Target, transcriptional repressor PagR from Flavobacteriales bacterium (possibly one domain of it): MIELKKLETASEMLKAIAHPMRIAIVDMLSDGKKLSVTEIHEALKIEQAVASHHLSILKNKGVLSHERMGKNCYYTLKHPRLSQIIICIDKCQNEI

Starting nanobody, numbered sequentially from its first residue: QVQLVESGGGSVQAGGSLRLSCAASGSTSNIFAMGWYRQAPGKQRELVAAITSYGITDYADFVKGRFTISRDNAKNTVYLQMNSLKPEDTAVYYCKASSFDAEIPGKIHAYWGQGTQVTVSS

Predicted complex (target, then binder):
């Protein structure tokens, strides 16, 4: 039997990913990539404050880890396989 | 809202190569994945390869090592490089784009091209 507390935790992670911008961030960080806020906001063509907001949501819900490497701070997927969600969603659209 | 145009199909001998292209136009900003499916006569349409907007790839088992999917984000175009073609690869190849709905949260659309014939003779 799955406890409701564990389902609530899983739900909060999924809610954090369920946004077009946050899905794009998860996609970008696939395969163990490490990207700074600067790299992410430039790739998405959004303001740095907007990118920082989305990154904070993902980090606070356990989707991303935040690392310091020298003077720079980088984000990575906490679980490298989380990017597979995107492929799963794509496959679910194969309608009869 | 999204139009897909395939090109690059044709006839080759077994062992040959072809490169398929699929260009997306229209309302492309919500596309999160593109890919190739194929359908041989009397068979169900099946995945060949898919690629996400930022480069995650997925391949069907039968493709392993022979086909490579890639994308050019500037052109909204995906490519399928098909090497070491076999007669069993003969099919109509369809481009697919997966997109989020612009207005309805959680709704996802699939868009399909018209298909391009690939014929591999022994």
């Amino acid at each position: 039997m799955i406890e409701l507390k564990k389902l609530e935790t899983a739900s909060e992670m999924l809610k954090a990913i369920a946004h077009p911008m946050r899905i794009a961030i998860v996609d970008m960080l696939s395969d163990g990539k490490k990207l700074s806020v600067t790299e992410i906001h430039e790739a998405l063509k959004i303001e740095q404050a907007v990118a920082s907001h989305h990154l904070s949501i993902l980090k606070n819900k356990g989707v991303l880890s935040h690392e310091r490497m020298g003077k720079n701070c980088y984000y990575t997927l906490k679980h490298p396989r989380l990017s597979q969600i995107i492929i799963c969603i794509d496959k679910c659209q194969n309608e009869i | 809202q999204v139009q897909l145009v395939e090109s690059g199909g044709g006839s080759v001998q077994a062992g040959g190569s072809l490169r398929l292209s699929c260009a997306a136009s229209g309302s492309t900003s919500n596309i999160f994945a593109m890919g190739w499916y194929r359908q041989a006569p009397g068979k169900q349409r099946e995945l060949v390869a898919a690629i996400t907007s930022y480069g995650i790839t997925d391949y069907a088992d039968f493709v392993k090592g022979r086909f490579t999917i890639s994308r050019d984000n500037a052109k909204n175009t995906v490519y399928l490089q098909m090497n070491s073609l076999k007669p069993e690869d003969t099919a109509v190849y369809y481009c697919k784009a997966s997109s989020f709905d612009a207005e309805i949260p959680g709704k996802i659309h699939a868009y399909w091209g018209q298909g391009t014939q690939v014929t591999v003779s022994s």

Every structure here is a computed model, and every statement about binding is inferred from such models; nothing was measured.

## F32W with I108L

The starting nanobody is the first reference. Its F32, in CDR1, lies against I86, I89 and D90 of the target, and this mutant makes it tryptophan. In CDR3, I108, which rests on the target's Q93, becomes leucine.

Predicted outcome: a large loss of affinity, so the reference stays. The model places neither new side chain reliably. Tryptophan is bulkier than phenylalanine and may not fit the same space, but the pair can't be split into separate effects.

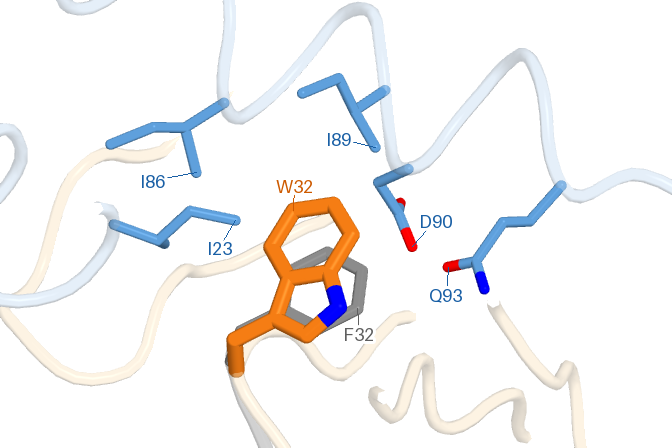
F32W beside target residues I86, I89 and D90, with the old side chain in gray, the new one in orange and the target in blue. Dashes in these pictures mark polar contacts in a single prediction; the description keeps to bonds found in a majority of the models.

## Y54R with D58S

Both replacements are in CDR2. Y54 covers D27 and M28 of the target, and its backbone hydrogen-bonds to D27. D58 touches I87 and forms a salt bridge with the target's K91. They become arginine and serine.

The double mutant is predicted to bind the target worse, and the reference is unchanged. Neither new residue has a trustworthy position. Serine carries no charge, so it can't replace the salt bridge to K91, which may account for part of the loss.

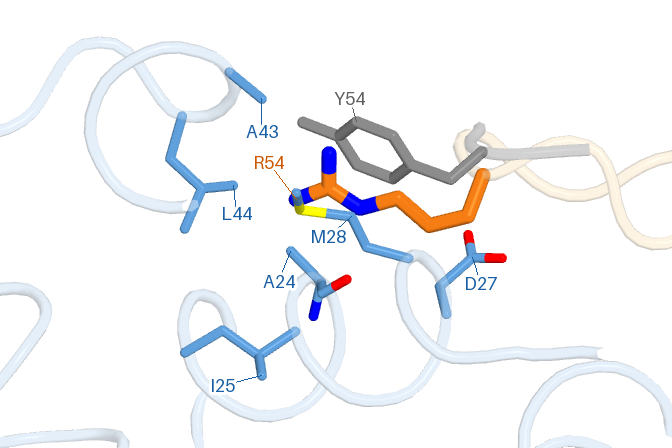
Y54R, laid onto the earlier design's pose, near target residues D27, M28 and L44.

## F32V

Here F32 is replaced alone, by valine. The phenylalanine's partners in the reference are still I86, I89 and D90 on the target.

The mutant should bind the target less tightly than the reference, according to the prediction, and it is not carried forward. The valine's contacts can't be read with confidence. A likely reason is size: valine is much smaller and has no aromatic ring to spread over the two isoleucines.

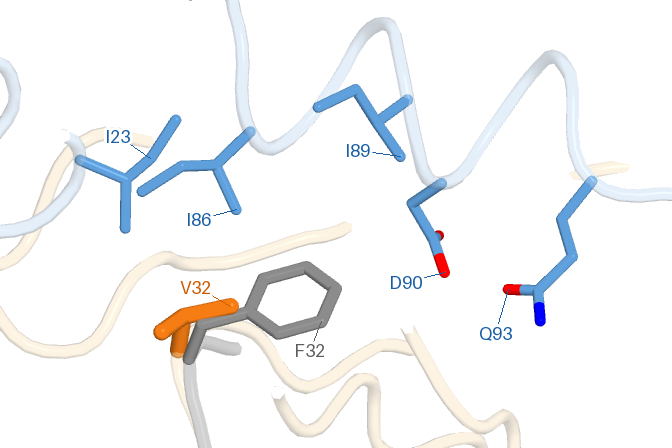
F32V near target residues I86, I89 and D90.

## S98G with A110D

These two are in CDR3. S98 hydrogen-bonds to the target's D90, while A110 makes only marginal contact with Q93. Serine becomes glycine, and alanine becomes aspartate.

With both replacements in place, predicted binding to the target appears diminished, and the reference holds. The model is unsure where either residue goes. Glycine has no side chain to offer D90 a hydrogen bond, a plausible cost, though the new aspartate could be contributing too.

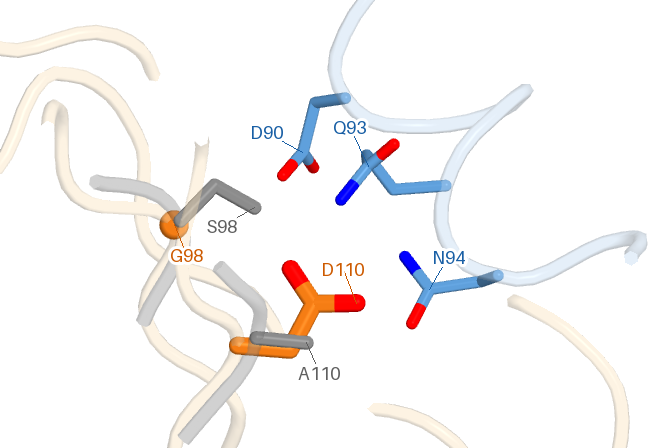
S98G and A110D near target residues D90, Q93 and N94.

## A33L with D58L

A33, in CDR1, sits against the target's D90. D58, in CDR2, has its salt bridge with K91 and its contact with I87. Both become leucine.

Predicted outcome: a loss of affinity, leaving the reference as it was. Neither leucine is placed convincingly. An uncharged side chain at 58 leaves K91 without its partner, which probably hurts; what leucine does at 33 can't be separated from that.

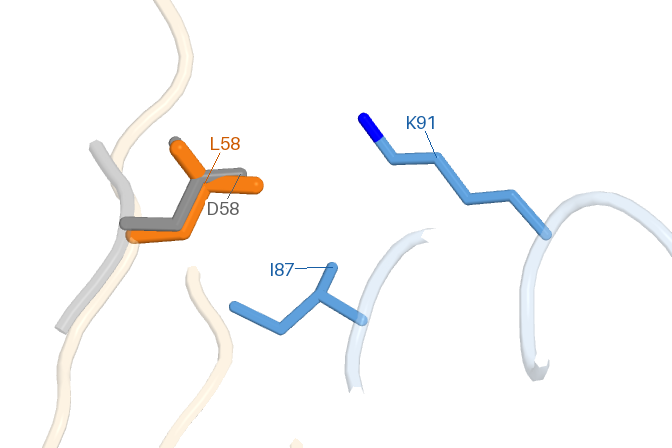
D58L near target residues I87 and K91.

## D58V

This mutant changes D58 alone, to valine. The same two target residues are at stake: I87, which the aspartate touches, and K91, which it pairs with by charge.

The valine mutant is predicted to bind the target worse, and the reference stays. Its new contacts are uncertain. Valine could in principle suit I87, but it has no negative charge for K91, and that seems the likelier explanation.

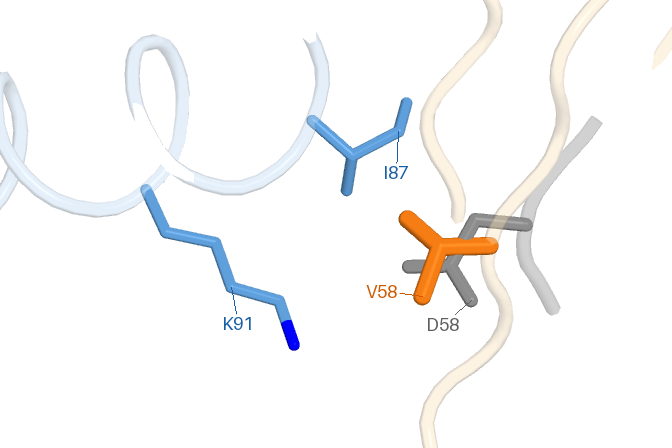
D58V near target residues I87 and K91.

## Y54F with S98T

Two mild replacements come together. Y54 covers D27 and M28 of the target and hydrogen-bonds to D27 through its backbone; it becomes phenylalanine. S98 hydrogen-bonds to D90; it becomes threonine.

The double mutant should bind the target about as well as the reference, by the model's estimate, so the reference is kept. F54 retains every listed contact and adds L44, and T98 keeps its hydrogen bond while also touching D90. Both changes preserve the main chemistry, which fits a level result.

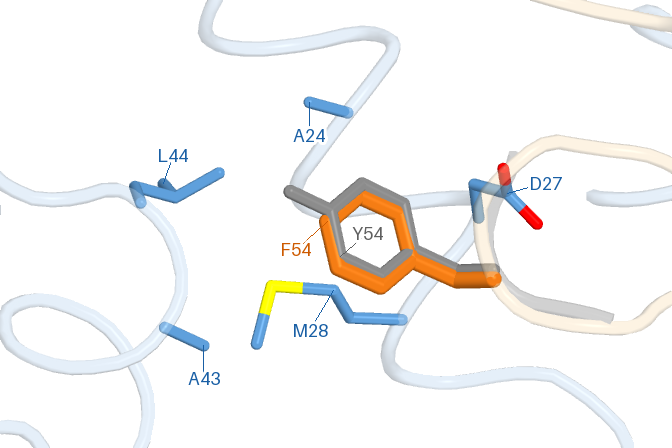
Y54F near target residues D27, M28 and L44.

## Y54H

Now Y54 becomes histidine, with no other change. The tyrosine's contacts with D27 and M28 on the target are as before, as is the backbone hydrogen bond to D27.

In the presence of histidine, predicted binding to the target appears diminished, and the reference remains. The model doesn't settle on a dependable position for the new ring. Histidine is smaller and more polar than tyrosine, so it may cover the nonpolar M28 less well.

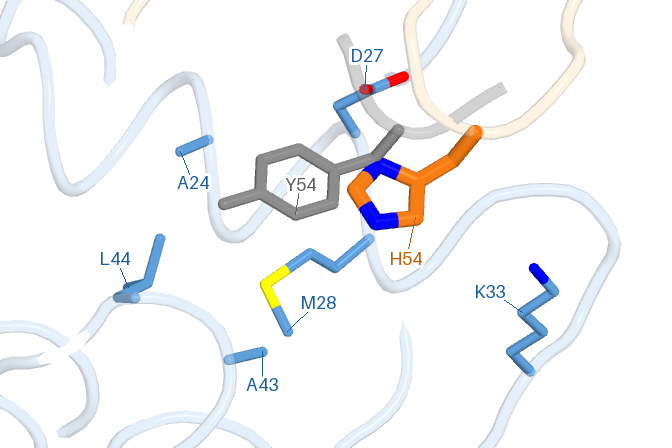
Y54H near target residues D27, M28 and L44.

## I56V with S98F

I56, in CDR2, nestles among D27, S30, S83 and I87 of the target, and becomes valine. S98, the CDR3 residue that hydrogen-bonds to D90, becomes phenylalanine.

Predicted outcome: a large loss of affinity, with no change to the reference. Neither new side chain can be located with confidence. Phenylalanine is bulky and its side chain can't hydrogen-bond to D90, so it is a reasonable suspect, but the slightly smaller valine was not tested apart from it.

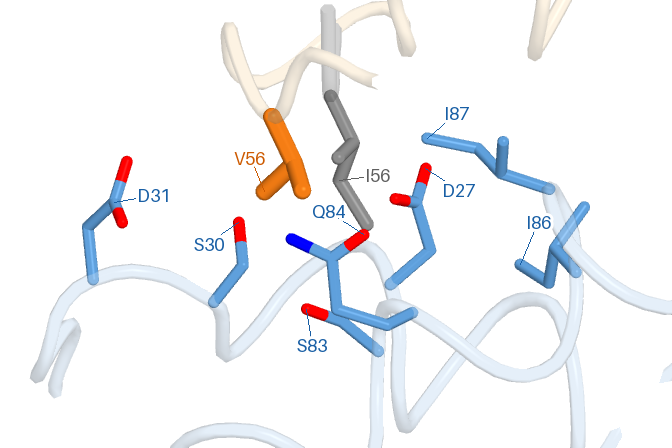
I56V near target residues D27, S30, S83 and I87.

## A33I with S53L

A33 touches the target's D90 from CDR1, and becomes isoleucine. S53, in CDR2, hydrogen-bonds to D27 through its backbone, and becomes leucine.

The double mutant is predicted to bind the target better, and it becomes the new reference. The listed contacts hardly explain why: I33 still touches D90, L53 keeps its backbone hydrogen bond, and two contacts elsewhere disappear, F32 with D90 and T52 with I87. Both new side chains are larger and more nonpolar, which may help, but the credit can't be divided.

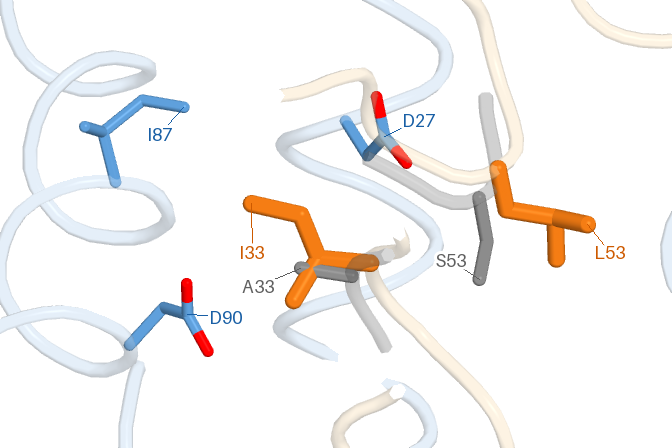
A33I and S53L near target residues D27 and D90.

## F100L with I108E

Working from the new reference, this mutant alters CDR3 twice. F100, which lies on P20 and I23 of the target, becomes leucine. I108, resting on Q93, becomes glutamate.

The pair should bind the target far less tightly than the reference, the prediction says, and the reference stands. Neither position is modelled reliably. Glutamate puts a negative charge in a region where the target already has D90, so repulsion is possible; losing the aromatic ring at 100 may matter as well.

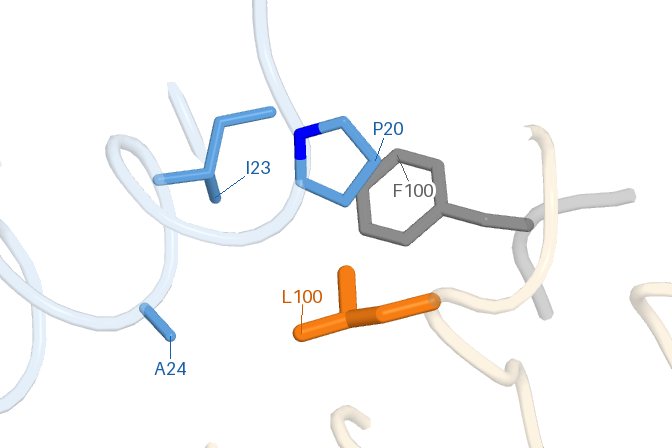
F100L near target residues P20 and I23.

## I56D

I56 is replaced alone, by aspartate. In the reference the isoleucine fills a spot bordered by D27, S30, S83 and I87 of the target.

In the presence of D56, predicted binding to the target appears greatly diminished, and the reference is retained. The aspartate ends up close to the target's D31, which carries the same charge. Repulsion there, along with the loss of a nonpolar side chain, is a likely cause. A new contact between K96 and the target's N94 does not make up for it.

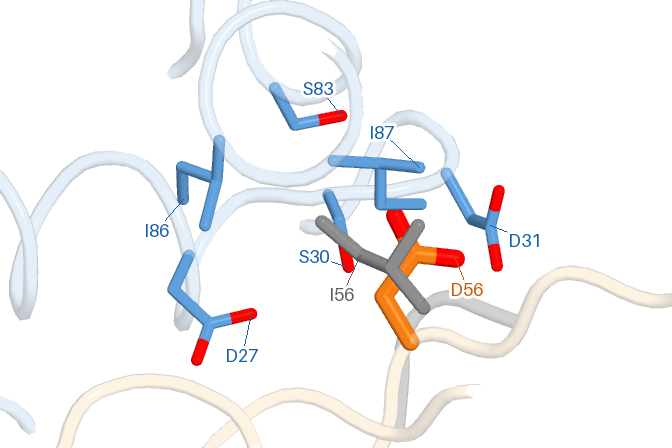
I56D near target residues D27, S30, D31 and I87.

## I108Y

I108 becomes tyrosine, with nothing else altered. Until now this CDR3 residue has touched only Q93 on the target.

Predicted outcome: a gain of affinity, and this mutant becomes the reference. Y108 still touches Q93, reaches I89 and hydrogen-bonds to D90. Elsewhere F32 gains I23, and F100 gains A18 and H19, while S98 loses a hydrogen bond to Q93. Tyrosine combines a broad ring with a polar hydroxyl, which probably suits a patch where I89 and D90 are neighbors.

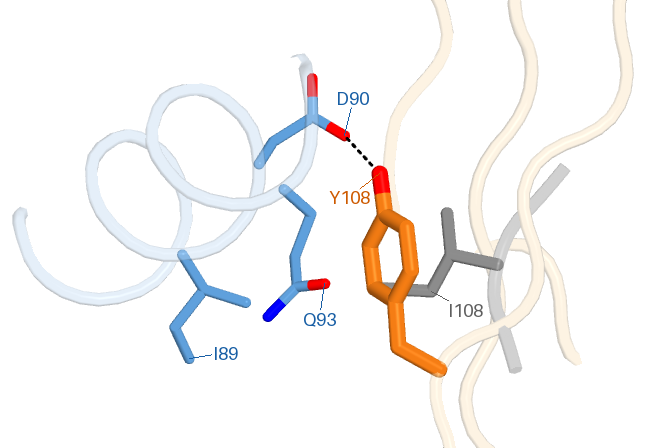
I108Y near target residues I89, D90 and Q93.

## N30G with Y54K

N30, in CDR1, rests on the target's P20, and becomes glycine. Y54, with its contacts to D27 and M28 and its backbone hydrogen bond to D27, becomes lysine.

The double mutant is predicted to bind the target far worse, so the reference is unchanged. K54 keeps all the listed contacts of the tyrosine. G30 scarcely meets P20, and I56 loses S83. The lost side chain at 30 may play a part, but these small differences don't fully explain so large a drop.

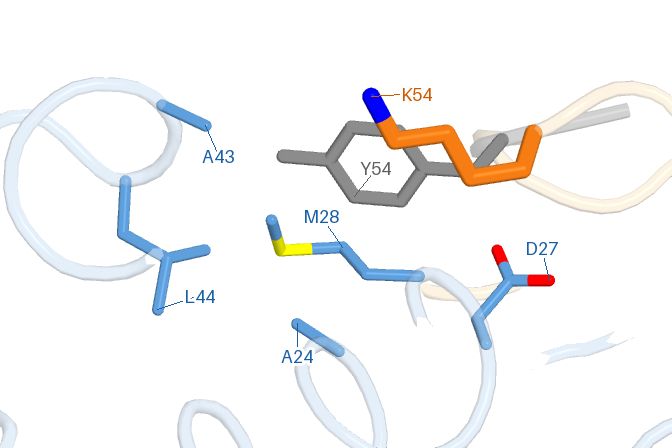
Y54K near target residues D27 and M28.

## Y108L

Y108 is replaced by leucine, alone. In the reference the tyrosine touches I89 and Q93 and hydrogen-bonds to D90 on the target.

This mutant should bind the target far less tightly than the reference, as computed, and the reference stays. L108 keeps only Q93. Contacts elsewhere go too: N30 with P20, F32 with I23, and F100 with A18. Leucine's side chain can't form hydrogen bonds, so the loss of the link to D90 is a natural suspect.

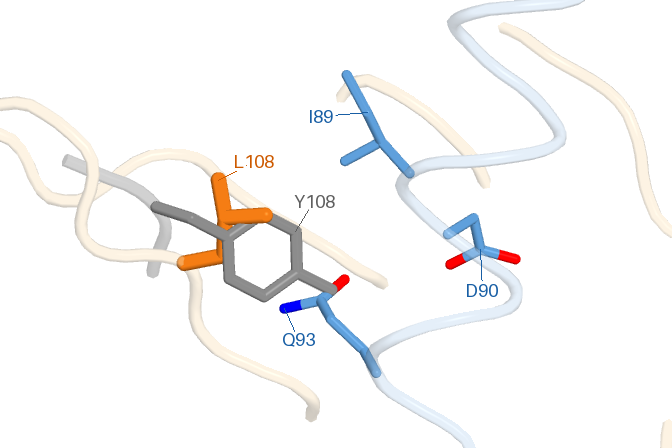
Y108L near target residues I89, D90 and Q93.

## Y54F with D101G

Y54F returns, this time with a different partner. Y54 has its usual contacts with D27 and M28, while D101, in CDR3, only grazes the target's P20 and becomes glycine.

With both replacements, predicted binding to the target appears greatly diminished, and the reference holds. F54 again keeps its contacts and adds L44; G101 still only grazes P20. I33 gains I86, and F100 loses I89. The contacts don't account for the size of the drop. Glycine can make a loop more flexible, which might contribute.

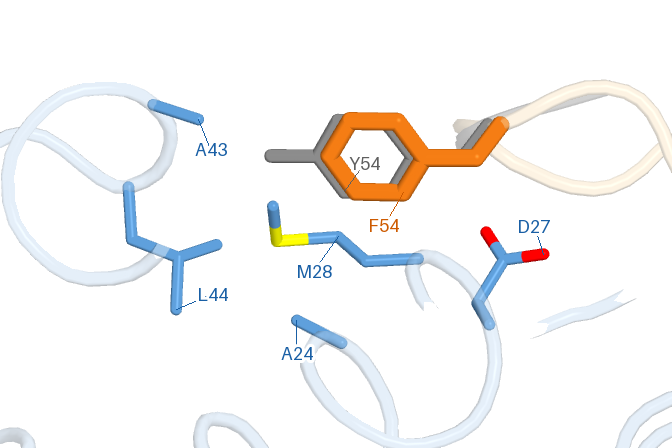
Y54F near target residues D27, M28 and L44.

## D58E with K96N

D58, paired with the target's K91 and touching I87, becomes glutamate. K96, in CDR3, forms a salt bridge with D90, and becomes asparagine.

Predicted outcome: a large loss of affinity, and the reference is kept. E58 preserves both the salt bridge and the I87 contact. N96 instead hydrogen-bonds to N94, giving up its charge pairing with D90, which is the more visible loss. Several neighboring contacts shift as well, so the blame remains tentative.

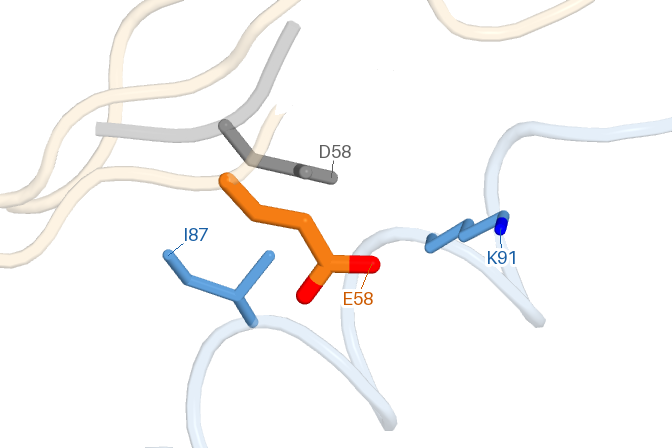
D58E near target residues I87 and K91.

## The final design

The best design overall is the I108Y mutant, which differs from the starting nanobody by A33I, S53L and I108Y. It is predicted to bind far better than the start, though its modelled interface deserves only moderate confidence.

Final nanobody: QVQLVESGGGSVQAGGSLRLSCAASGSTSNIFIMGWYRQAPGKQRELVAAITLYGITDYADFVKGRFTISRDNAKNTVYLQMNSLKPEDTAVYYCKASSFDAEIPGKYHAYWGQGTQVTVSS

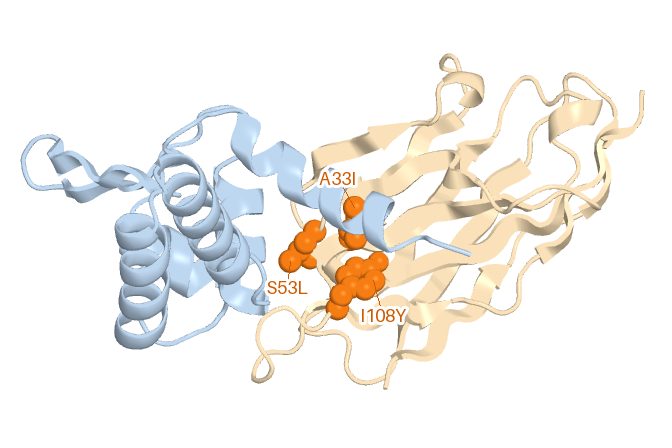
The whole final complex, with the target in pale blue, the binder in pale orange and the side chains that differ from the start as orange spheres.

## What this target wants from a binder

The predictions favor a binder that joins nonpolar contacts to well-placed charges and hydrogen bonds. The target offers isoleucines (I23, I86, I87, I89) beside acidic D27 and D90 and basic K91.

Position 108 gives the clearest lesson. Tyrosine, reaching I89, Q93 and D90, is favored over both isoleucine and leucine in single replacements. Position 32 favors phenylalanine: valine does worse alone, and tryptophan appears only in a losing pair. Position 56 wants a nonpolar side chain, and aspartate is best avoided there, near the target's D31.

Position 58 favors an acid facing K91. Valine loses alone, and serine and leucine lose in pairs; glutamate keeps the salt bridge, but its only test is clouded by K96N. At 96, a positive charge facing D90 looks worth keeping, on that same shared evidence.

At 54, an aromatic ring over D27 and M28 seems suitable. Phenylalanine is tolerated in one pair but not in another, histidine loses alone, and arginine and lysine appear only in losing pairs. At 98, a small side chain that can hydrogen-bond to D90 is the safer choice, since serine and threonine both keep that bond. Phenylalanine at 100 covers P20 and I23, and its one replacement, leucine, came in a losing pair.

Isoleucine at 33 and leucine at 53 are favored together, with their separate shares unknown. Glycine at 30 or 101 is a risk, though neither was tried alone.